# Nanobody substitutions against a V-type ATPase subunit

The target is a V-type ATPase 116kDa subunit family protein from Micromonospora.

Target sequence: MEEIAFPVLVGAALVEGVKFTYSQLGLFLERRRLSRQGEQPSTPEDLEIPSSIEVNGPLQLRDDVVEQHESEIQILHSLLRVSQNYENLDGREPQLRIVLGKAKSILDAVYGQEFRFGNGDDATFKVQNRLEDVHGKAVGADMGVINHGGHAEVDNQVLRVHESGEFTGARIDRVG

Starting nanobody, numbered sequentially along the chain: EVQLVESGGGLVQAGGSLRLSCVASGITGGLIFMAWYRQPPGNERDWVATIFQTITDYADSVKGRFTVSRDNAKNTLYLQMNSLEPEDTATYYCWDLDRRIWGQGTLVTVSS

Structure prediction before any mutation:
């Protein structure tokens, strides 16, 4: 199973990403319904994008990509709908992130652009540490995975590391 | 090679029940993102139900009457269909989202 790890998306930012993505998948399904009826759907004039979501280029909805992925869109739209009933995510956050990640991949493909959830600040992990005396083992930042396009900034200010101490500025298991 | 095989279809009277099965063969890693679709005679395939881990959802037309479930030990997806109506007559298919494969279908006919 492919998993897409977002930078720390919590609370409102995650909810906004889910709502936006759910709305877009709904639009795609409606466009498919109209097309099957022989109608030409209107091109949306301006896409309303929440402030927590960024794109770096023109958006052009590709109906051929929607058609190619219609079955997946139906499933993911259903799962996002159910997931929106969870206030504070109630322990289902990992499942929701998987669904959102798969749906976002389709969203990016349909528009030919990468949507970045959680605005620029949420896409960058910023860690500040100020330590005076280190006697044991200390790690300034321990990061599992930095996804493609993610950034990390670690600023450590350590005055003294004693003979029994050890300080590691940052540890990253995997980038990409 | 991974294959999905549906079974359990047949002729049933309105108001009756059927349980459909979708057995996966050649699979490792289980049935994670699964759905049931149906194709009424002369019509396009319609979504029926979705299951992902513990999350399920249903088309409005079957909500309350159909239940999707899964048995990981048997690599089998189920669709319990109760209170069947003639409008439920269709060929029922299972779909694996991650593997992008359909089963071959099983015919359900609901007579008045």

All structures and effects on binding here are computed, not measured, and reflect how a structure prediction model judged the interface.

## CDR2 and CDR3

What does p.Gln53Arg do to the starting nanobody, our first template? Predicted binding is unchanged, so the template stays. Arginine still lies against target Gln95 but loses glutamine's hydrogen bond to it, suggesting that this bond matters little.

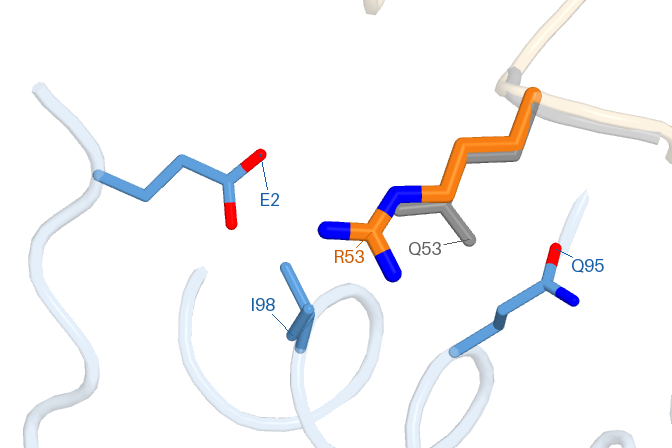
p.Gln53Arg near target Gln95 and Ile98, with the old side chain gray, the new one orange and target residues blue. These views use one predicted model apiece and draw its polar contacts as dashes; some don't hold up in repeat predictions, and the text doesn't count them.

How does p.Arg100Tyr fare? It is predicted to bind more weakly and is dropped. A salt bridge to target Glu72 becomes a hydrogen bond with some packing, probably a poor exchange for a complementary charge.

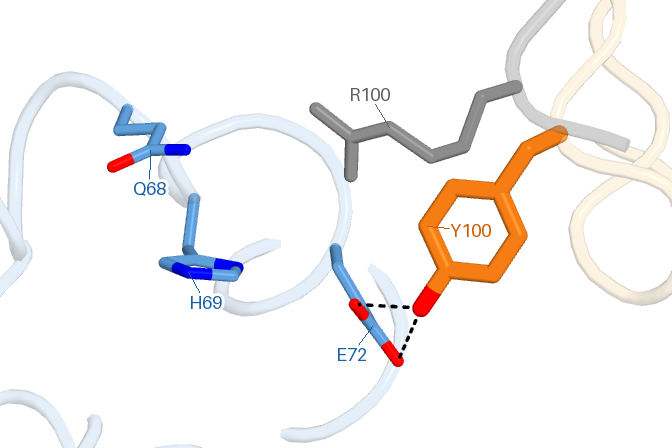
p.Arg100Tyr beside target Gln68, His69 and Glu72.

What follows from p.Leu97Ile + p.Asp98Gly? The modelled interaction gets far weaker, and neither substitution is kept. In the template, Leu97 touches target Glu72, Ile75 and Leu76, while Asp98 pairs with target Lys102. The new design cannot be placed reliably, so its contacts are unknown.

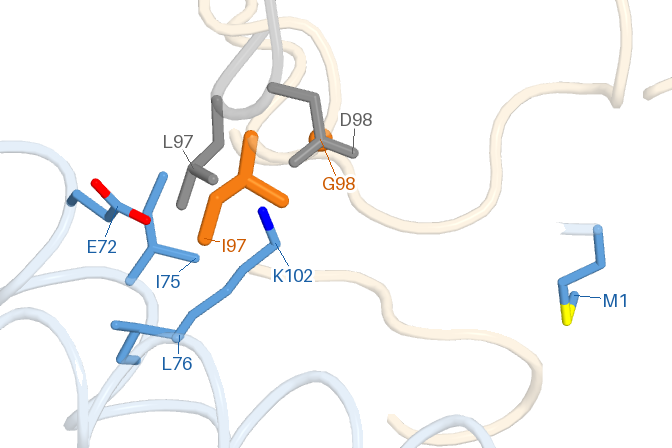
p.Leu97Ile + p.Asp98Gly with target Glu72, Ile75, Leu76 and Lys102.

And p.Asp57Ser + p.Leu97Phe? Predicted binding is improved, and this design becomes the template. Phe97 keeps leucine's contacts and also reaches target Lys102. Ser57 gives up a salt bridge to target Arg81 and contact with Val82, but sits against target Ser78 and hydrogen-bonds to its backbone. Binder Trp47 also gains target Gln74. Either substitution could be responsible.

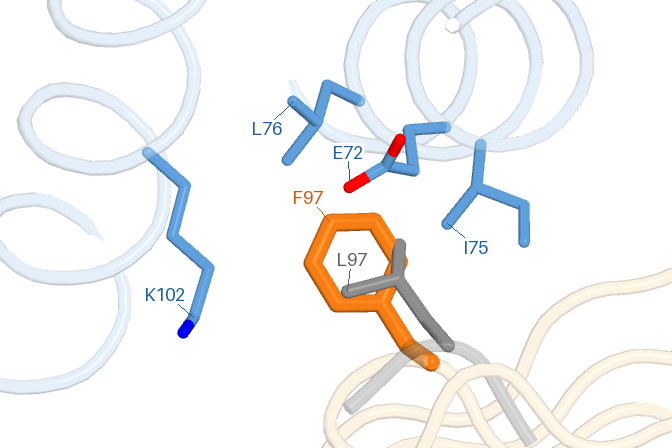
p.Leu97Phe among target Glu72, Ile75, Leu76 and Lys102.

What does p.Gln53Arg do on this template? The modelled interaction stays about the same, and glutamine remains. Both side chains simply rest against target Gln95, and the added charge finds no partner.

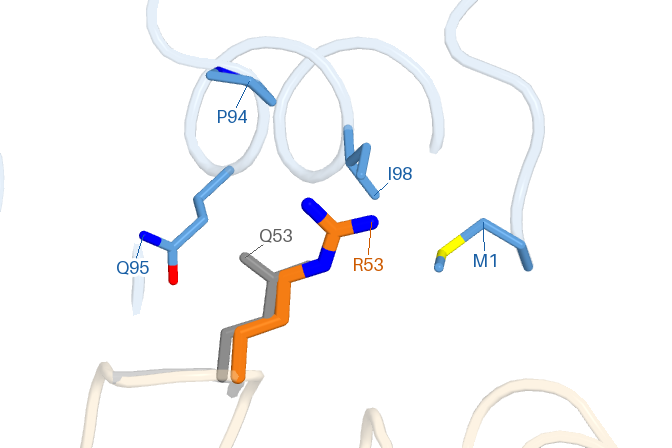
p.Gln53Arg near target Pro94, Gln95 and Ile98.

What is the effect of p.Ile55Trp? It is expected to help and joins the template. Tryptophan retains isoleucine's contacts with target Leu79 and Gln95 and adds Leu96 and Val99. Its broad ring plausibly covers more of this largely nonpolar helical surface.

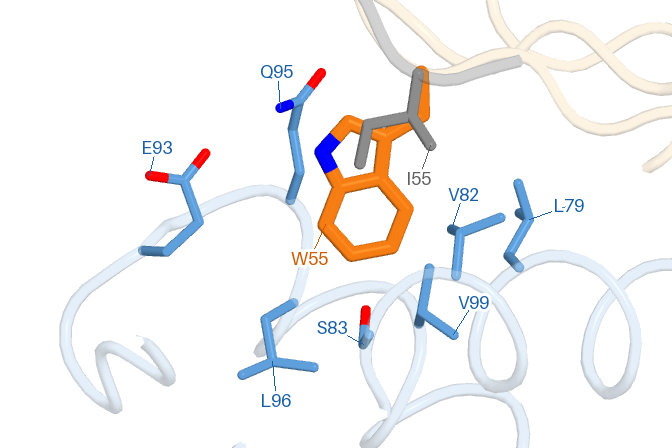
p.Ile55Trp with target Leu79, Gln95, Leu96 and Val99.

## CDR1 and the neighbouring loops

How does p.Phe33Leu + p.Phe97Ala compare? It is superior by the score, and both substitutions are carried forward. Leu33 keeps target Ile75 and Lys102 but loses Leu76 and Leu79, while Ala97 only grazes target Ile75. Binder Trp95 gains target Glu72, whereas Thr54 loses a backbone hydrogen bond to target Gln95 and Trp55 loses target Val99. These mostly reduced contacts do not explain the gain, though two nearby phenyl rings may have crowded each other.

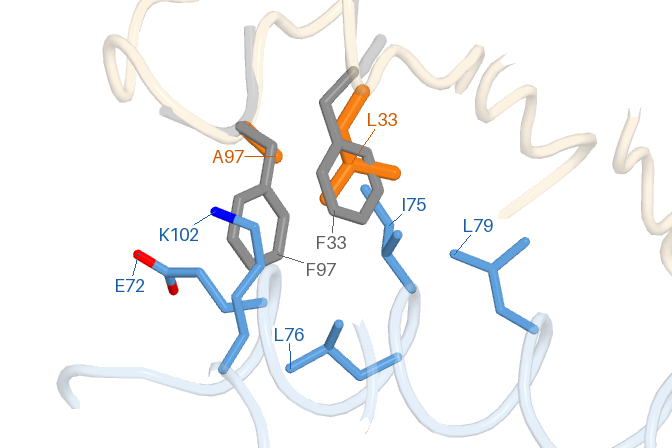
p.Phe33Leu + p.Phe97Ala with target Glu72, Ile75, Leu76, Leu79 and Lys102.

What happens when p.Leu33Phe + p.Ser57Asp restores two starting residues? Predicted binding is reduced, so the template stands. Phe33 regains target Leu76 and Leu79, Asp57 regains target Arg81 and Val82, and Trp55 reaches target Tyr86. However, binder Asp60 loses its own salt bridge to Arg81, and Thr50 its hydrogen bond to target Ser78. Asp57 may displace useful polar contacts, but its effect is not isolated.

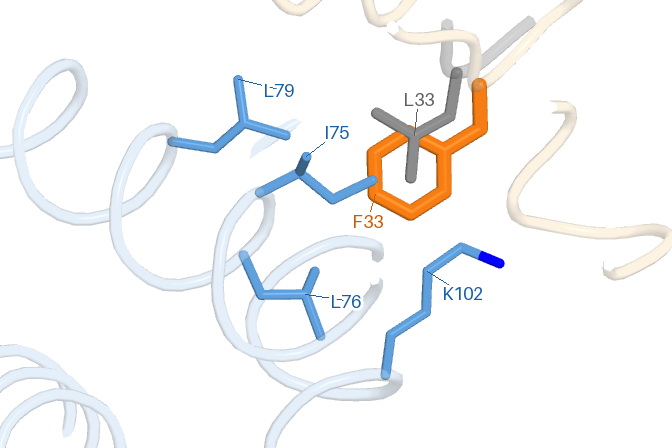
p.Leu33Phe beside target Ile75, Leu76, Leu79 and Lys102.

Where does p.Gln53Arg + p.Trp55Ile land? It is about level with the template, which is retained. Position 53 still touches target Gln95, Ile55 trades target Leu96 for Val82, and binder Thr54 recovers its backbone hydrogen bond to Gln95. Tryptophan's earlier advantage may therefore depend on the surrounding residues.

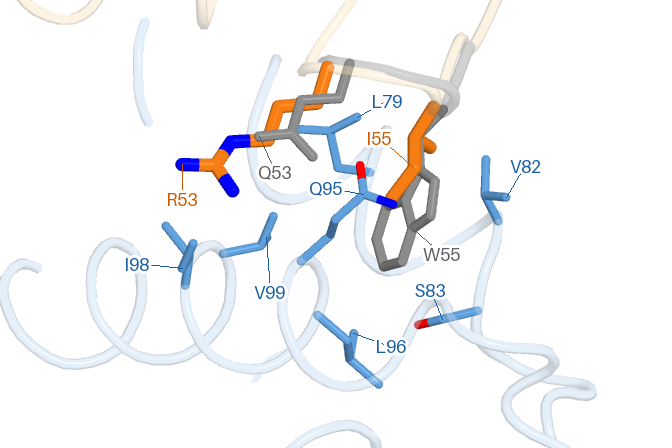
p.Gln53Arg + p.Trp55Ile with target Leu79, Val82, Gln95 and Leu96.

What about p.Gln53Arg + p.Asp98Val? The pair is expected to hurt and is set aside. Arg53 keeps contact with target Gln95, while Val98 replaces the salt bridge to target Lys102 with a contact to target Met1. Since Arg53 alone is neutral on earlier templates, the lost charge pair is the likelier cause.

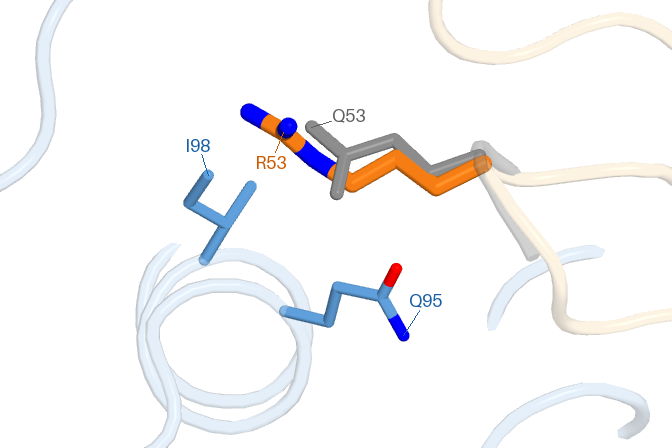
p.Gln53Arg beside target Gln95 and Ile98.

## The surface around target Ile75 and Leu79

What comes of p.Phe52Pro + p.Thr54Tyr? The design is predicted to bind far more weakly and is discarded. The template's Phe52 lies against target Leu79, Gln95, Ile98 and Val99, and its Thr54 hydrogen-bonds to Gln95. No dependable binding arrangement emerges after the change. Proline removes the aromatic ring and may distort the loop, although Tyr54 could also contribute.

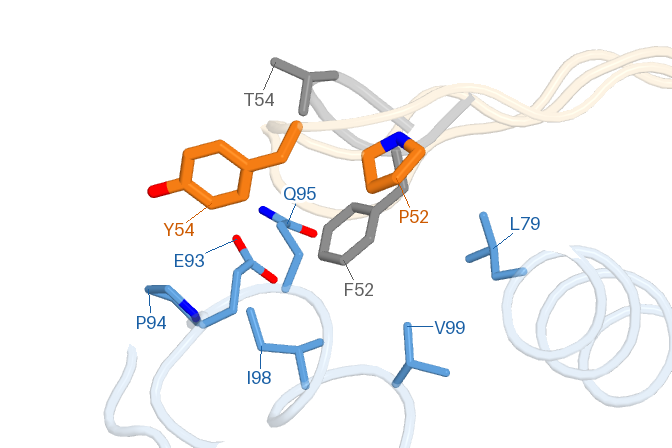
p.Phe52Pro + p.Thr54Tyr with target Leu79, Gln95, Ile98 and Val99.

How does the interface respond to p.Thr50Ser + p.Phe52Tyr? Predicted binding is greatly reduced, leaving the template in place. Ser50 keeps the hydrogen bond to target Ser78 and contact with Leu79 but loses Ile75. Tyr52 touches the same residues as phenylalanine. The contacts hardly explain so large a drop; a hydroxyl in nonpolar surroundings, the missing threonine methyl, or both may be costly.

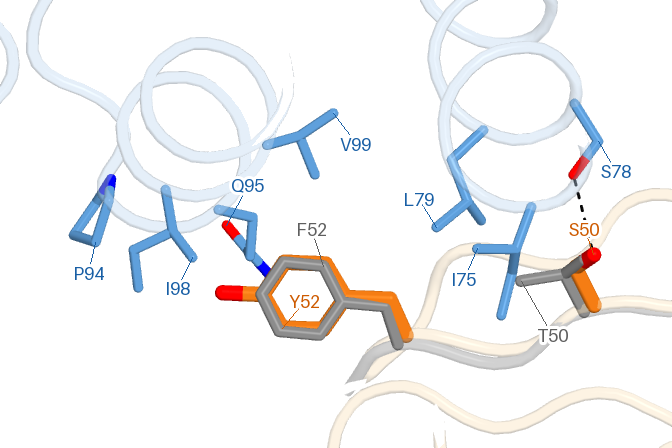
p.Thr50Ser + p.Phe52Tyr with target Ile75, Ser78, Leu79, Ile98 and Val99.

What does p.Phe52Val + p.Arg100Phe yield? It is far inferior by the score and is not adopted. Val52 no longer reaches target Val99. Phe100 merely brushes target Glu72, losing that salt bridge and a hydrogen bond to the backbone of target Gln68. Other contacts shift both ways: binder Trp55 gains Val99, for example, while Thr50 loses its bond to target Ser78. Both substitutions plausibly contribute.

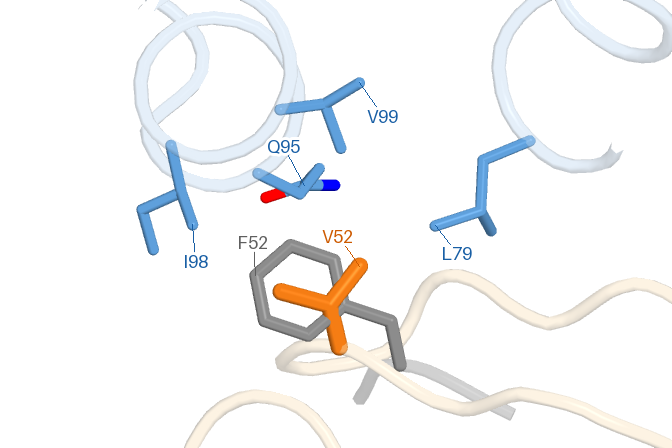
p.Phe52Val among target Leu79, Gln95, Ile98 and Val99.

What is the result of p.Leu33Gln + p.Ala35Gly? The modelled interaction gets weaker, and the template holds. Gln33 keeps target Ile75 and swaps Lys102 for Leu79, while position 35 only skims Ile75 either way. Binder Tyr58 loses its backbone hydrogen bond to target Arg81, and binder Lys63 brings a like charge near that arginine. These shifts, a polar amide on nonpolar residues or glycine's flexibility might account for the loss.

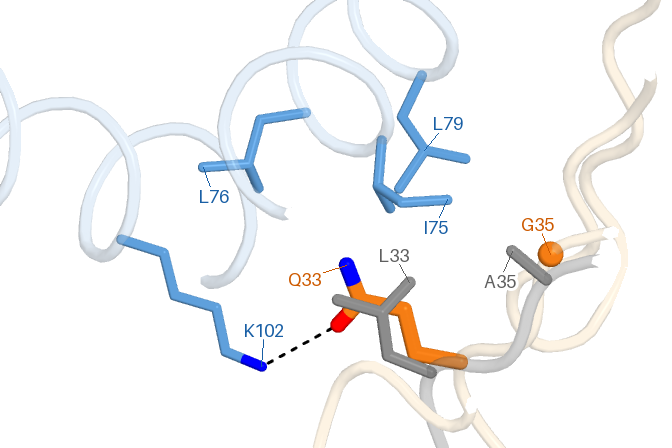
p.Leu33Gln + p.Ala35Gly with target Ile75, Leu76, Leu79 and Lys102.

How does p.Leu33Gly + p.Asp98Tyr perform? It is expected to hurt greatly and is left behind. The template's Leu33 touches target Ile75 and Lys102, and its Asp98 forms a salt bridge with that lysine. Removing both may leave this region unanchored, but the new placement is too uncertain to show contacts.

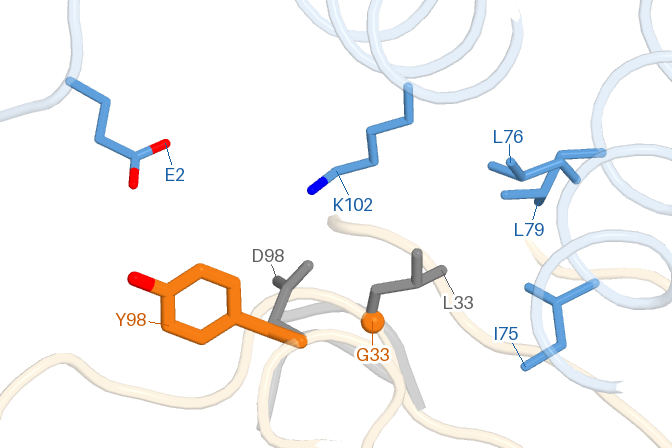
p.Leu33Gly + p.Asp98Tyr laid onto the template's pose, with target Ile75, Leu76, Leu79 and Lys102.

What happens with p.Phe52Ser + p.Thr56Ile? The modelled interaction gets much weaker, so neither is kept. Ser52 retains target Leu79 and Gln95 but loses Ile98 and Val99, while position 56 scarcely meets target Val82 in either form. Binder Gln53 and Thr54 also let go of Gln95, and Asp60 of target Arg81. The missing ring is the likelier cause, though it is not tested alone.

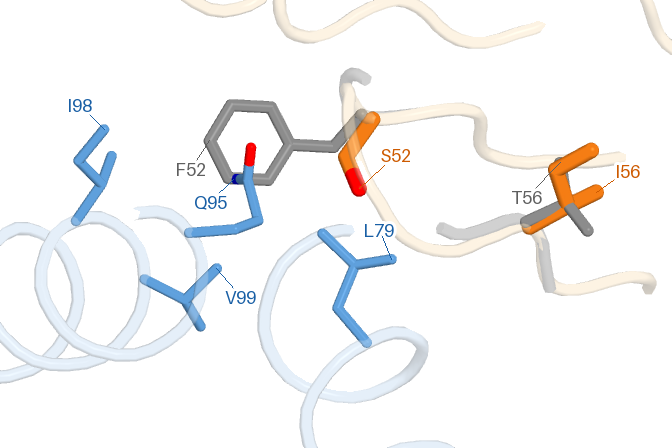
p.Phe52Ser + p.Thr56Ile with target Leu79, Gln95, Ile98 and Val99.

## The whole interface

The best design carries p.Phe33Leu + p.Ile55Trp + p.Asp57Ser + p.Leu97Ala and is predicted to bind far more tightly than the start, with a confidently modelled interface.

Final sequence: EVQLVESGGGLVQAGGSLRLSCVASGITGGLILMAWYRQPPGNERDWVATIFQTWTSYADSVKGRFTVSRDNAKNTLYLQMNSLEPEDTATYYCWDADRRIWGQGTLVTVSS

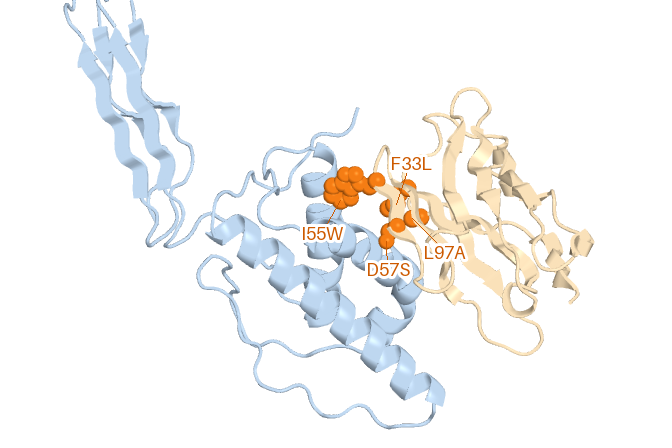
The final complex, with the target pale blue, the binder pale orange and side chains that differ from the start as orange spheres.

The predictions favor a nonpolar centre on the target's helices. Binder Phe52 covers target Leu79, Ile98 and Val99, supported by Thr50 and Leu33 on target Ile75. Position 55 suits a bulky hydrophobic residue, with tryptophan ahead of isoleucine in one setting. Around this centre, the predictions favor complementary charges: binder Asp98 with target Lys102, Arg100 with target Glu72, and perhaps Asp60 with target Arg81. Small Ser57 and Ala97 fit the best design, although each arrives with another substitution, and position 53 accepts glutamine or arginine.

The predictions argue against removing the charges at 98 and 100 or putting glutamine or glycine at 33. Every design replacing Phe52 also fares far worse, though at 33, 52 and 98 the evidence comes only from paired substitutions. Extra contacts alone do not ensure tighter predicted binding.